Mutations in a minibinder against a Flavobacteriaceae OmpH family protein

The target was an OmpH family outer membrane protein from Flavobacteriaceae.

Target sequence: MKKIITFCFFTLALLFGSQNVSAQSVMEINNTANVKANALKKSIKFNDKTLEDVYQAYKLYETKIASLNKNIVNDPQMLATEKQNTKDRLDAKLKELFTEEQYDVYKSLNTN

Starting binder sequence: SMEDEIDELLILIKDLSDEQFEKFIKILKEKFDDEDVEYIKKLKKAAENFDVKEYKKIVKILAED

The two are predicted to dock like this:
């Protein structure tokens, strides 16, 4: 499987030239997701297993937000709509991960 | 780490149009078995659907030998 990952990067470089994302951008997305997940844990009190799943959910959320910001440049209303749709998906995933009580606390914090 | 590289790959493929993604997949199929290539397609779909469990499963598969 590692060979397919290397080949993916080679193929993307060949087809589309320079990469549009740097290792720094990936680290920034993942660091932001980690900060948000840990901040939420301080407020809601869930275990480390749930923390990992919350972190992964925020990572997918932050990745999508970054993509929307990059790709929807000239339509602020569409950008806002797509960001809200992405937030709704994050909320739905967190509802699956949390108990009803934990999710009620989450919604009361009004966080992203 | 390999997990970080897979995260970077996801960012790149999410920026592709549907047409660009299909061209990318077609080239992967020239070198790799369809089953292996399906993991790349499933990774993108799991991320789009916020399927954290499926995403983590695929990342683990892609990171292993």
């Amino acid at each position: 499987m590692k060979k397919i990952i290397t080949f993916c990067f080679f193929t993307l470089a060949l087809l589309f030239g320079s990469q549009n994302v740097s290792a720094q951008s990936v680290m920034e997305i993942n660091n932001t997701a980690n900060v948000k997940a840990n901040a939420l844990k301080k407020s809601i009190k869930f275990n480390d297993k749930t923390l990992e799943d919350v972190y992964q959910a925020y990572k997918l959320y932050e990745t999508k937000i970054a993509s929307l910001n990059k790709n929807i440049v000239n339509d602020p209303q569409m950008l806002a709509t797509e960001k809200q749709n992405t937030k709704d998906r994050l909320d739905a995933k967190l509802k699956e991960l949390f108990t009803e009580e934990q999710y009620d606390v989450y919604k009361s914090l009004n966080t992203n | 780490s390999m997990e970080d590289e897979i995260d970077e790959l996801l960012i790149l493929i999410k920026d592709l149009s549907d047409e660009q993604f299909e061209k990318f997949i077609k080239i992967l199929k020239e070198k790799f078995d369809d089953e292996d290539v399906e993991y790349i397609k499933k990774l993108k779909k799991a991320a789009e659907n916020f399927d954290v469990k499926e995403y983590k499963k695929i990342v683990k598969i892609l990171a292993e030998d």

All structures and outcomes here are computed predictions, with no binding measurements behind them.

The first mutant, D7E+L28I, was compared with the starting binder, which served as the reference until a mutant scored above it. Binder D7 had formed a hydrogen bond to target N30 and a salt bridge to K59, while binder L28 had rested against target F7 and C8. The pair was predicted to be harmful and was dropped. The mutant could not be placed reliably on the target, leaving it unclear whether the longer acid or the β-branched isoleucine was responsible.

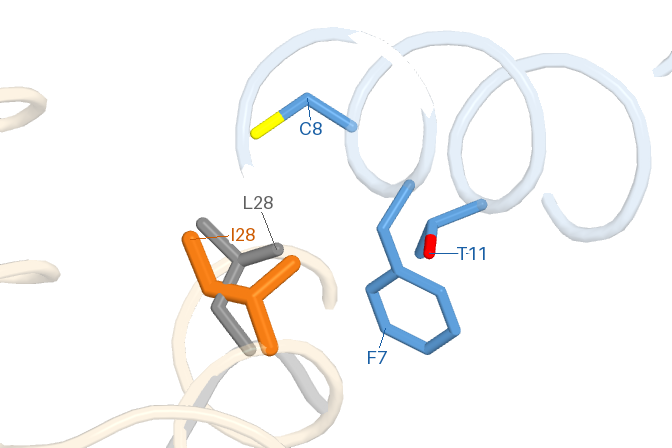
Binder L28I beside target F7, C8 and T11, with the old side chain gray, the new one orange and target residues blue. Throughout, dashed lines are the polar contacts of just the one model drawn; the description keeps to bonds found in a majority of the models.

D4L+L9Y altered the binder's first helix, where D4 had grazed target V26 and N30, and L9 had lain against target C8 and F9. This mutant scored below the reference and was set aside. Its binding geometry was uncertain. A tyrosine ring may have been too bulky for the leucine's place, although the two mutations were not separated.

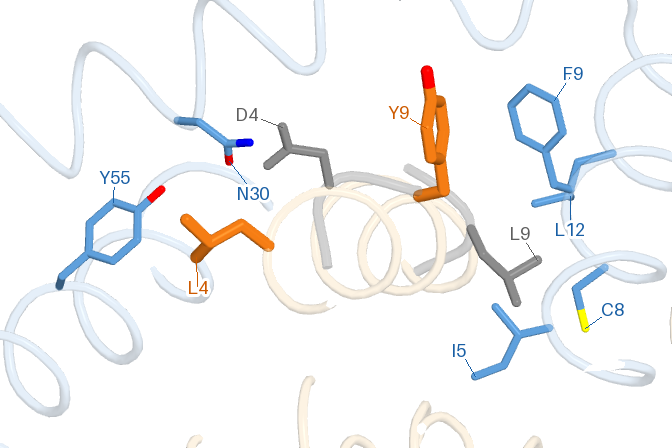
Binder D4L+L9Y with target I5, C8, F9, L12, N30 and Y55.

F32S+A47E replaced a loop phenylalanine that had touched target K3, I4 and F7, and a third-helix alanine at the edge of target L60. The prediction was unfavorable, so the reference stood. No dependable model of the complex emerged, but a small polar serine would plausibly cover that largely nonpolar patch poorly.

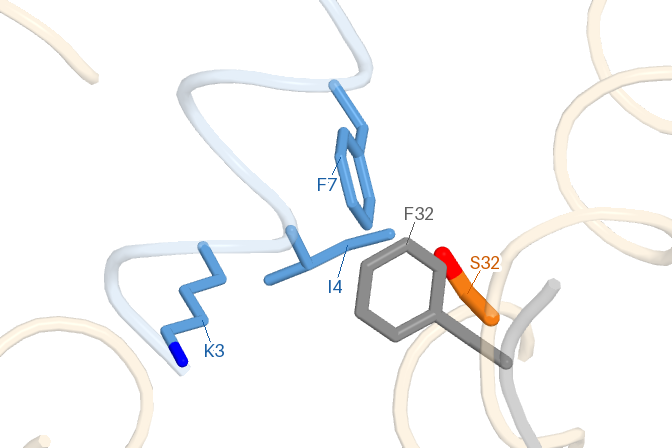
Binder F32S near target K3, I4 and F7.

D65N neutralized the side chain of the binder's terminal residue, which had formed a salt bridge with target K2. It was predicted to be harmless but brought no gain and was not kept. The asparagine only brushed target M1 and K2, and binder I61 lost contact with target M1. An ion pair at a presumably mobile chain end seemed to be worth little.

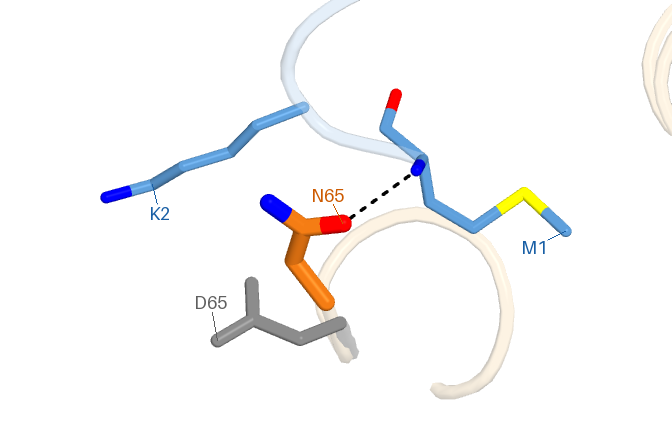
Binder D65N alongside target M1 and K2.

In L12H+K31F, the first-helix leucine had contacted target F9, L12, Q19 and V21, and the second-helix lysine had leaned on target F7. The mutant scored level with the reference, which was retained. Both new rings kept the old partners, while binder I27 lost target F7. Neither position appeared to need its original side chain, though opposing effects could have canceled.

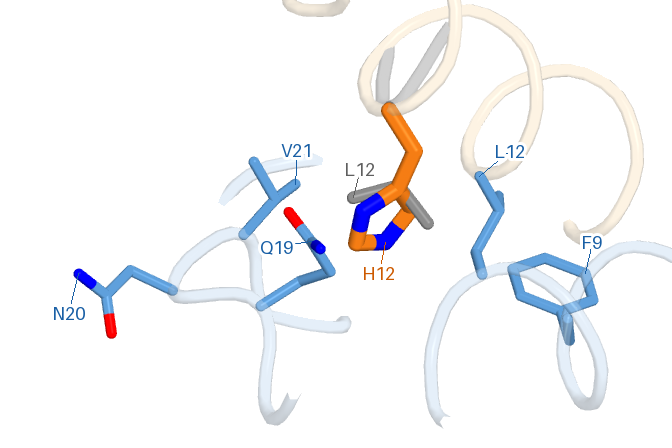
Binder L12H among target F9, L12, Q19, N20 and V21.

D15S+K23E changed two charged residues. Binder D15, ending the first helix, had hydrogen-bonded to target S67 and N71 and paired with K70; binder K23, in the second helix, had touched target L15. The combination fell below the reference and was discarded. Without a trustworthy bound structure, the loss of the aspartate's polar contacts remained only one possible cause.

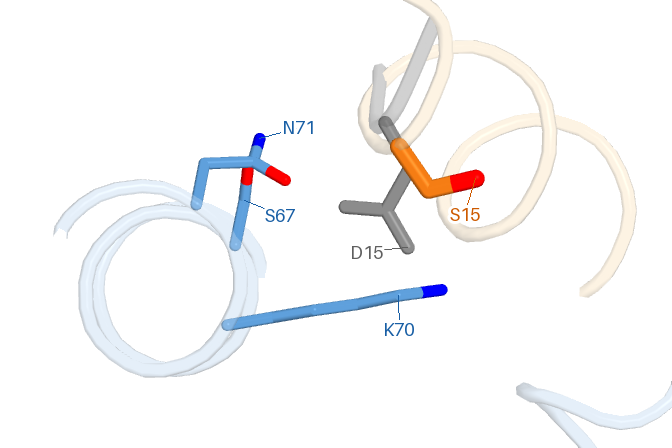
Binder D15S with target S67, K70 and N71.

A47I+E48W enlarged two neighbors in the binder's third helix. A47 had just reached target L60, and E48 had made a backbone hydrogen bond with target R89. These mutations were predicted to be harmful and went no further. The binder's placement was unresolved, so crowding by the larger side chains could only be conjectured.

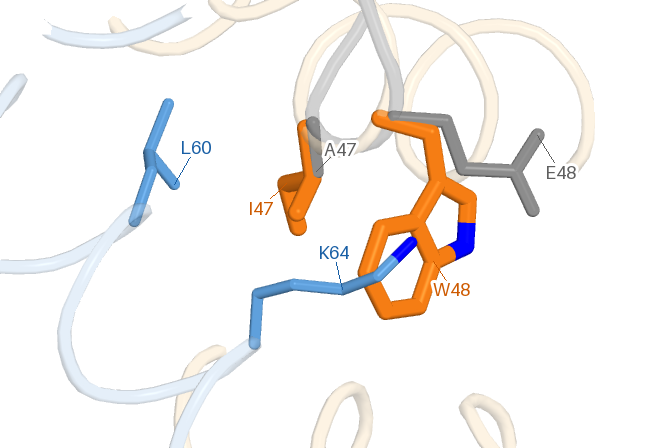
Binder A47I+E48W beside target L60 and K64.

I11L+D15N made two conservative changes in the first helix. Binder I11 had sat against target V21, V26 and I29, and binder D15 had engaged target S67, K70 and N71. The mutant scored far above the reference and replaced it. The leucine touched target V21 and T63, while the asparagine kept the hydrogen bond to target S67 and contact with K70, without the salt bridge. Elsewhere, binder E3 gained a hydrogen bond to target Q56 and a salt bridge to K59, and binder L10 met target T63. The first helix seemed to have settled better along this target helix, though the pair alone could not show which mutation mattered.

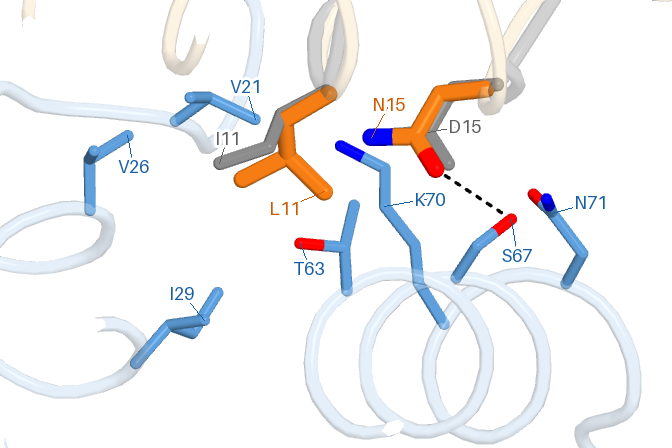
Binder I11L+D15N with target V21, V26, I29, T63, S67, K70 and N71.

K14M, made on the new reference, removed a first-helix lysine that had touched target T63, made a backbone hydrogen bond with S67 and lain close to K64. The mutation was predicted to be helpful and was carried forward. Methionine kept the backbone bond and rested against target K64, although the contacts of binder E3 with target Q56 and binder F50 with target K93 disappeared. Relief of repulsion between the two lysines was the likely benefit.

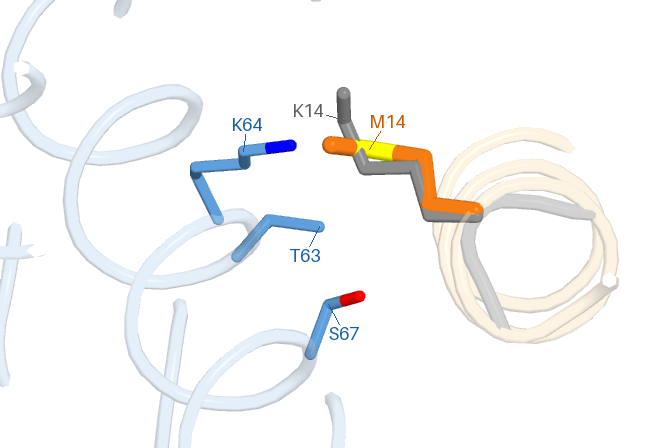
Binder K14M next to target T63, K64 and S67.

F32M exchanged the loop ring lying on target K3, I4 and F7 for a flexible nonpolar chain. It made no appreciable difference and was not adopted. Methionine reached the same partners; binder D36 gained target I4, while binder L12 lost target N20 and binder I27 lost target F7. Nonpolar bulk apparently sufficed here without an aromatic ring.

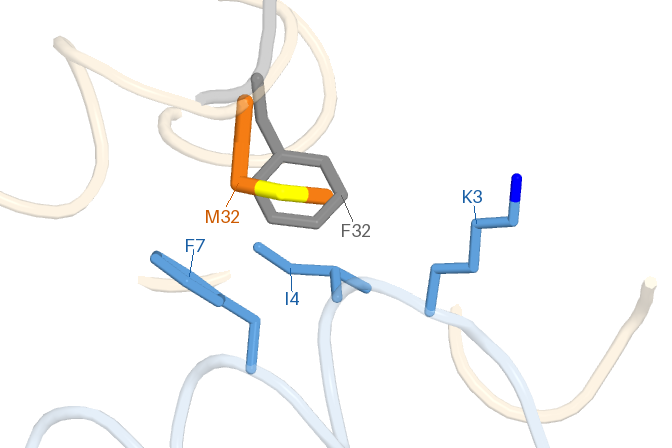
Binder F32M against target K3, I4 and F7.

I13L+V52A combined a first-helix position that had no consistent target contact with a fourth-helix valine nestled among target Q56, A57 and K93. The mutant scored far below the reference and was rejected. The leucine scarcely reached target L12, and the alanine retained only target Q56. Binder K56 left target Q56 and switched its salt bridge from D53 to E52, while binder F50 picked up target K64. Loss of the valine's packing was the more plausible cause, but it was not tested alone.

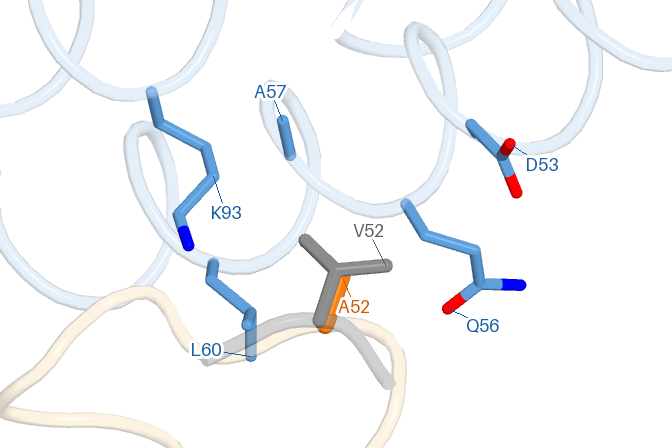
Binder V52A among target D53, Q56, A57, L60 and K93.

L9M lengthened the first-helix side chain that had contacted target C8 and F9. The change was predicted to be harmful, and leucine stayed. Methionine kept both partners and added target I5, but binder L10 lost target T63. Leucine's compact shape may have seated the helix better; reaching another residue did not guarantee a better fit.

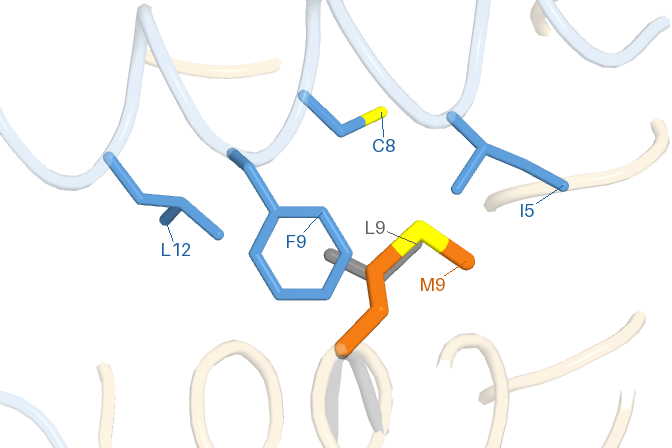
Binder L9M with target I5, C8, F9 and L12.

D36V+I40Q altered the third helix, where binder D36 had touched target M1 and binder I40 had covered target I4 and C8. The predicted harm was large, and neither mutation was kept. Valine contacted target M1 and I4, but glutamine only skimmed I4 and C8. Farther away, binder L11 lost target T63 and binder L12 lost target N20. Placing a polar amide on a nonpolar surface probably cost more than the valine could return.

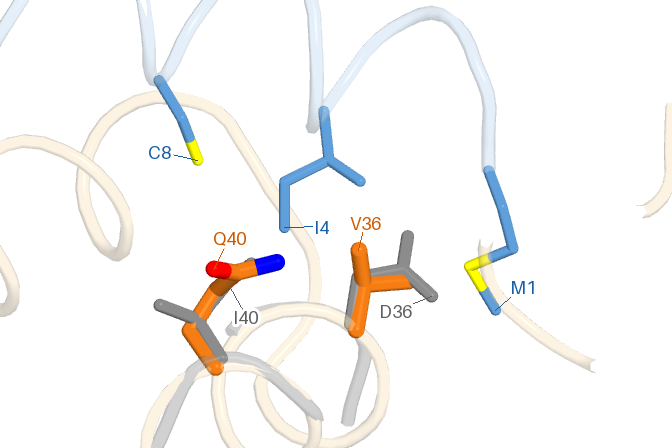
Binder D36V+I40Q near target M1, I4 and C8.

L11I restored the starting isoleucine in place of the leucine touching target V21 and T63. It scored below the reference, so leucine remained. Isoleucine kept those partners and regained target V26 and I29, yet binder D7 lost its hydrogen bond to target N30 and its packing against K59, and binder M14 lost target K64. This reversal isolated a benefit of leucine, perhaps because β-branching shifted the helix away from its other partners.

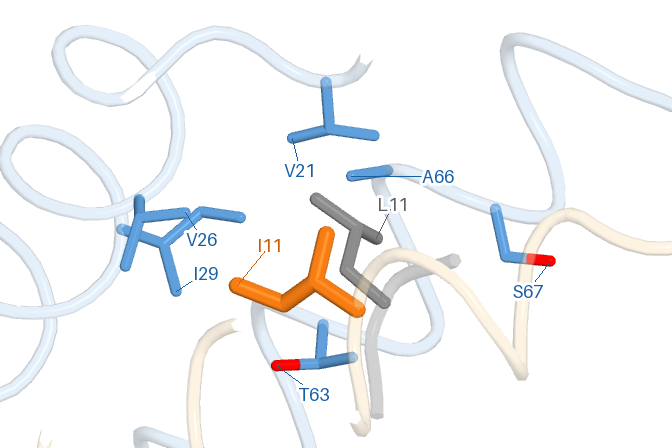
Binder L11I among target V21, V26, I29, T63, A66 and S67.

D4M+L12A enlarged one first-helix residue and trimmed another. The aspartate had been marginal to target V26 and N30, whereas the leucine had contacted target F9, L12, N20 and V21. Predicted to be helpful, the pair entered the reference. Methionine lay on target V26 and M27, and alanine kept only V21. Binder F50 regained target K93, while binder M14 lost its backbone bond with target S67. The new nonpolar contact may have outweighed the trimming, or the smaller residue may have eased the fit; neither was tested alone.

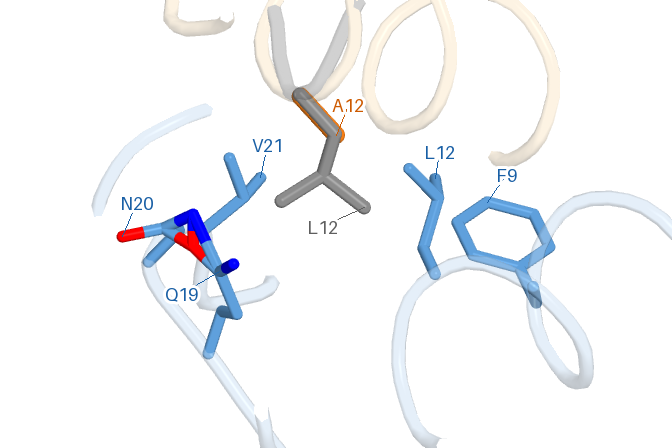
Binder L12A with target F9, L12, Q19, N20 and V21.

I27L moved the branch point of a second-helix side chain that had spanned target F7, T11 and L15. The mutant scored about the same as the reference and did not displace it. Leucine held target T11 and L15 but released F7, suggesting that this particular contact was dispensable.

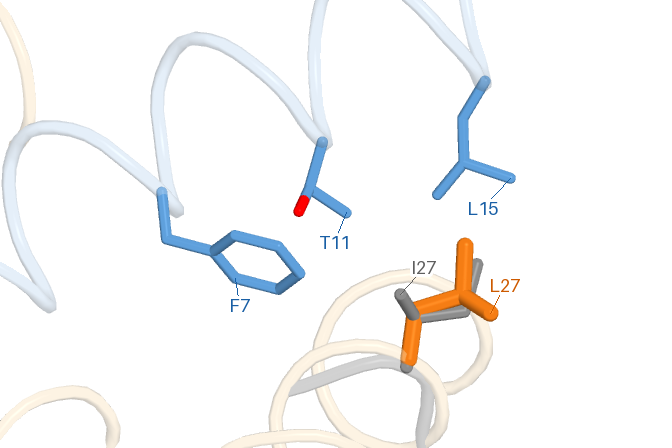
Binder I27L beside target F7, T11 and L15.

D7E, now on its own, extended the first-helix acid that had bonded to target N30 and K59. It was predicted to be harmful, and aspartate was retained. Glutamate preserved the hydrogen bond and salt bridge, trading packing against target K59 for V26, while binder M14 recovered its backbone bond with target S67. The contacts did not clearly explain the loss; the longer chain may have been costlier to hold in place.

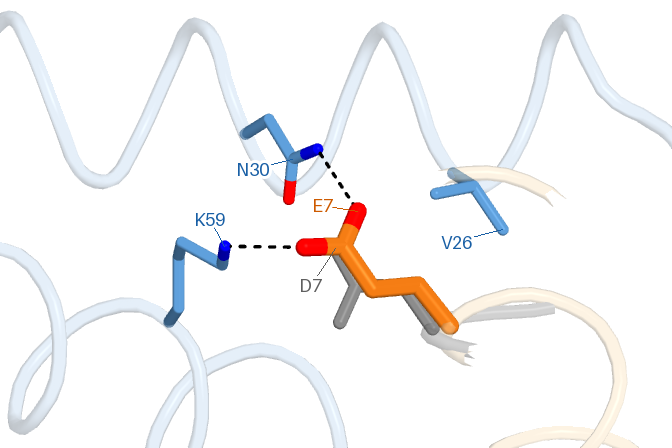
Binder D7E with target V26, N30 and K59.

M14E put an acid where methionine had rested on target K64 and made a backbone hydrogen bond with N71. The predicted effect was neutral, and methionine stayed. Glutamate made a backbone bond with target S67 but no salt bridge to K64. Binder L11 and N15 also gained contacts with target S67, while binder E48 lost its bond with target R89. The tie suggested that removing the positive charge had mattered more than methionine's packing.

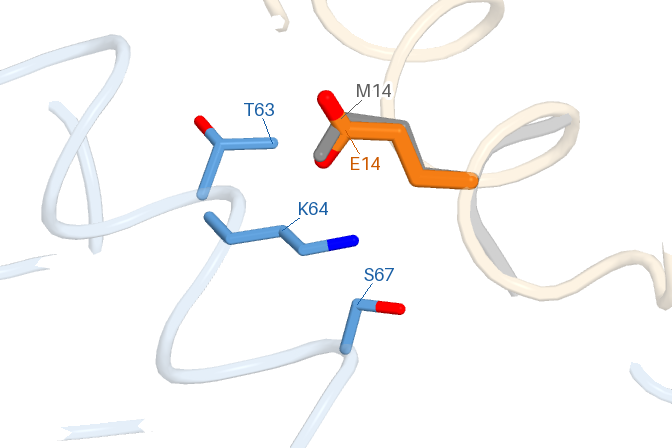
Binder M14E near target T63, K64 and S67.

F32M was repeated on the updated reference, where the phenylalanine still touched target K3, I4 and F7. Again it was predicted to be harmless, without gain, and was left out. Methionine kept target I4 and F7. Among other shifts, binder D36 and Y39 lost target M1, and binder E48 gained a salt bridge to target K64. As before, either large nonpolar residue seemed adequate.

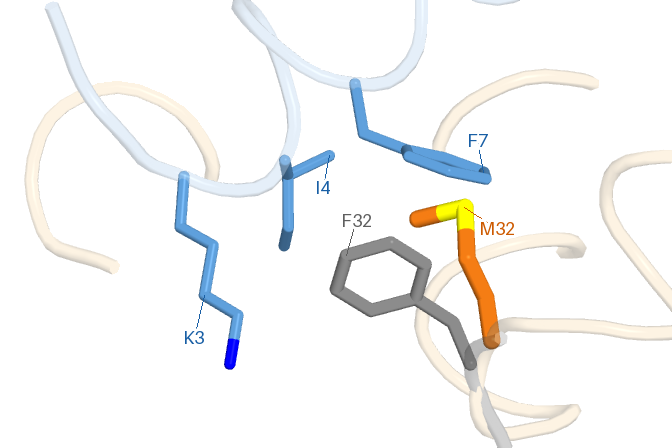
Binder F32M alongside target K3, I4 and F7.

The best design overall was the reference established by D4M+L12A, carrying D4M+I11L+L12A+K14M+D15N relative to the start. It scored far above the starting binder, and its interface was predicted with confidence.

Final binder sequence: SMEMEIDELLLAIMNLSDEQFEKFIKILKEKFDDEDVEYIKKLKKAAENFDVKEYKKIVKILAED

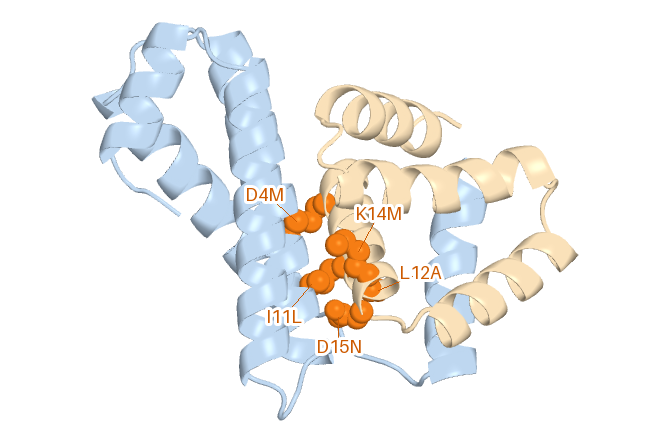
The whole final complex, with the target pale blue, the binder pale orange and side chains that differ from the start as orange spheres.

The predictions favored broad nonpolar coverage of the target's N-terminal helix, from I4 to F16, supplied by binder I6, L9, L16, F24, I27, L28, F32 and I40. Leucine was preferred to methionine at position 9, whereas position 27 tolerated leucine and position 32 methionine. A second patch placed binder F50 against target L60, Y61, T86, R89, L90 and K93, and binder V52 against target Q56, A57 and K93. F50 was never mutated, so its importance was inferred from contacts alone.

All retained mutations lay in the binder's first helix. There the predictions favored a short acid at position 7 for target N30 and K59, leucine over isoleucine at 11 for target V21 and T63, and a neutral or acidic residue at 14 beside target K64. Methionine at binder position 4, alanine at 12 and asparagine at 15 were favored as members of pairs.

The predictions argued against a lysine facing target K64 and against lengthening binder D7 or L9. Less certainly, because the mutations came in pairs, they also argued against shrinking binder V52, making I40 polar, placing serine at 15 or 32, and adding bulk at 47 and 48. Predicted binding appeared to depend more on side chains that let their neighbors stay seated than on how many target residues any one of them reached.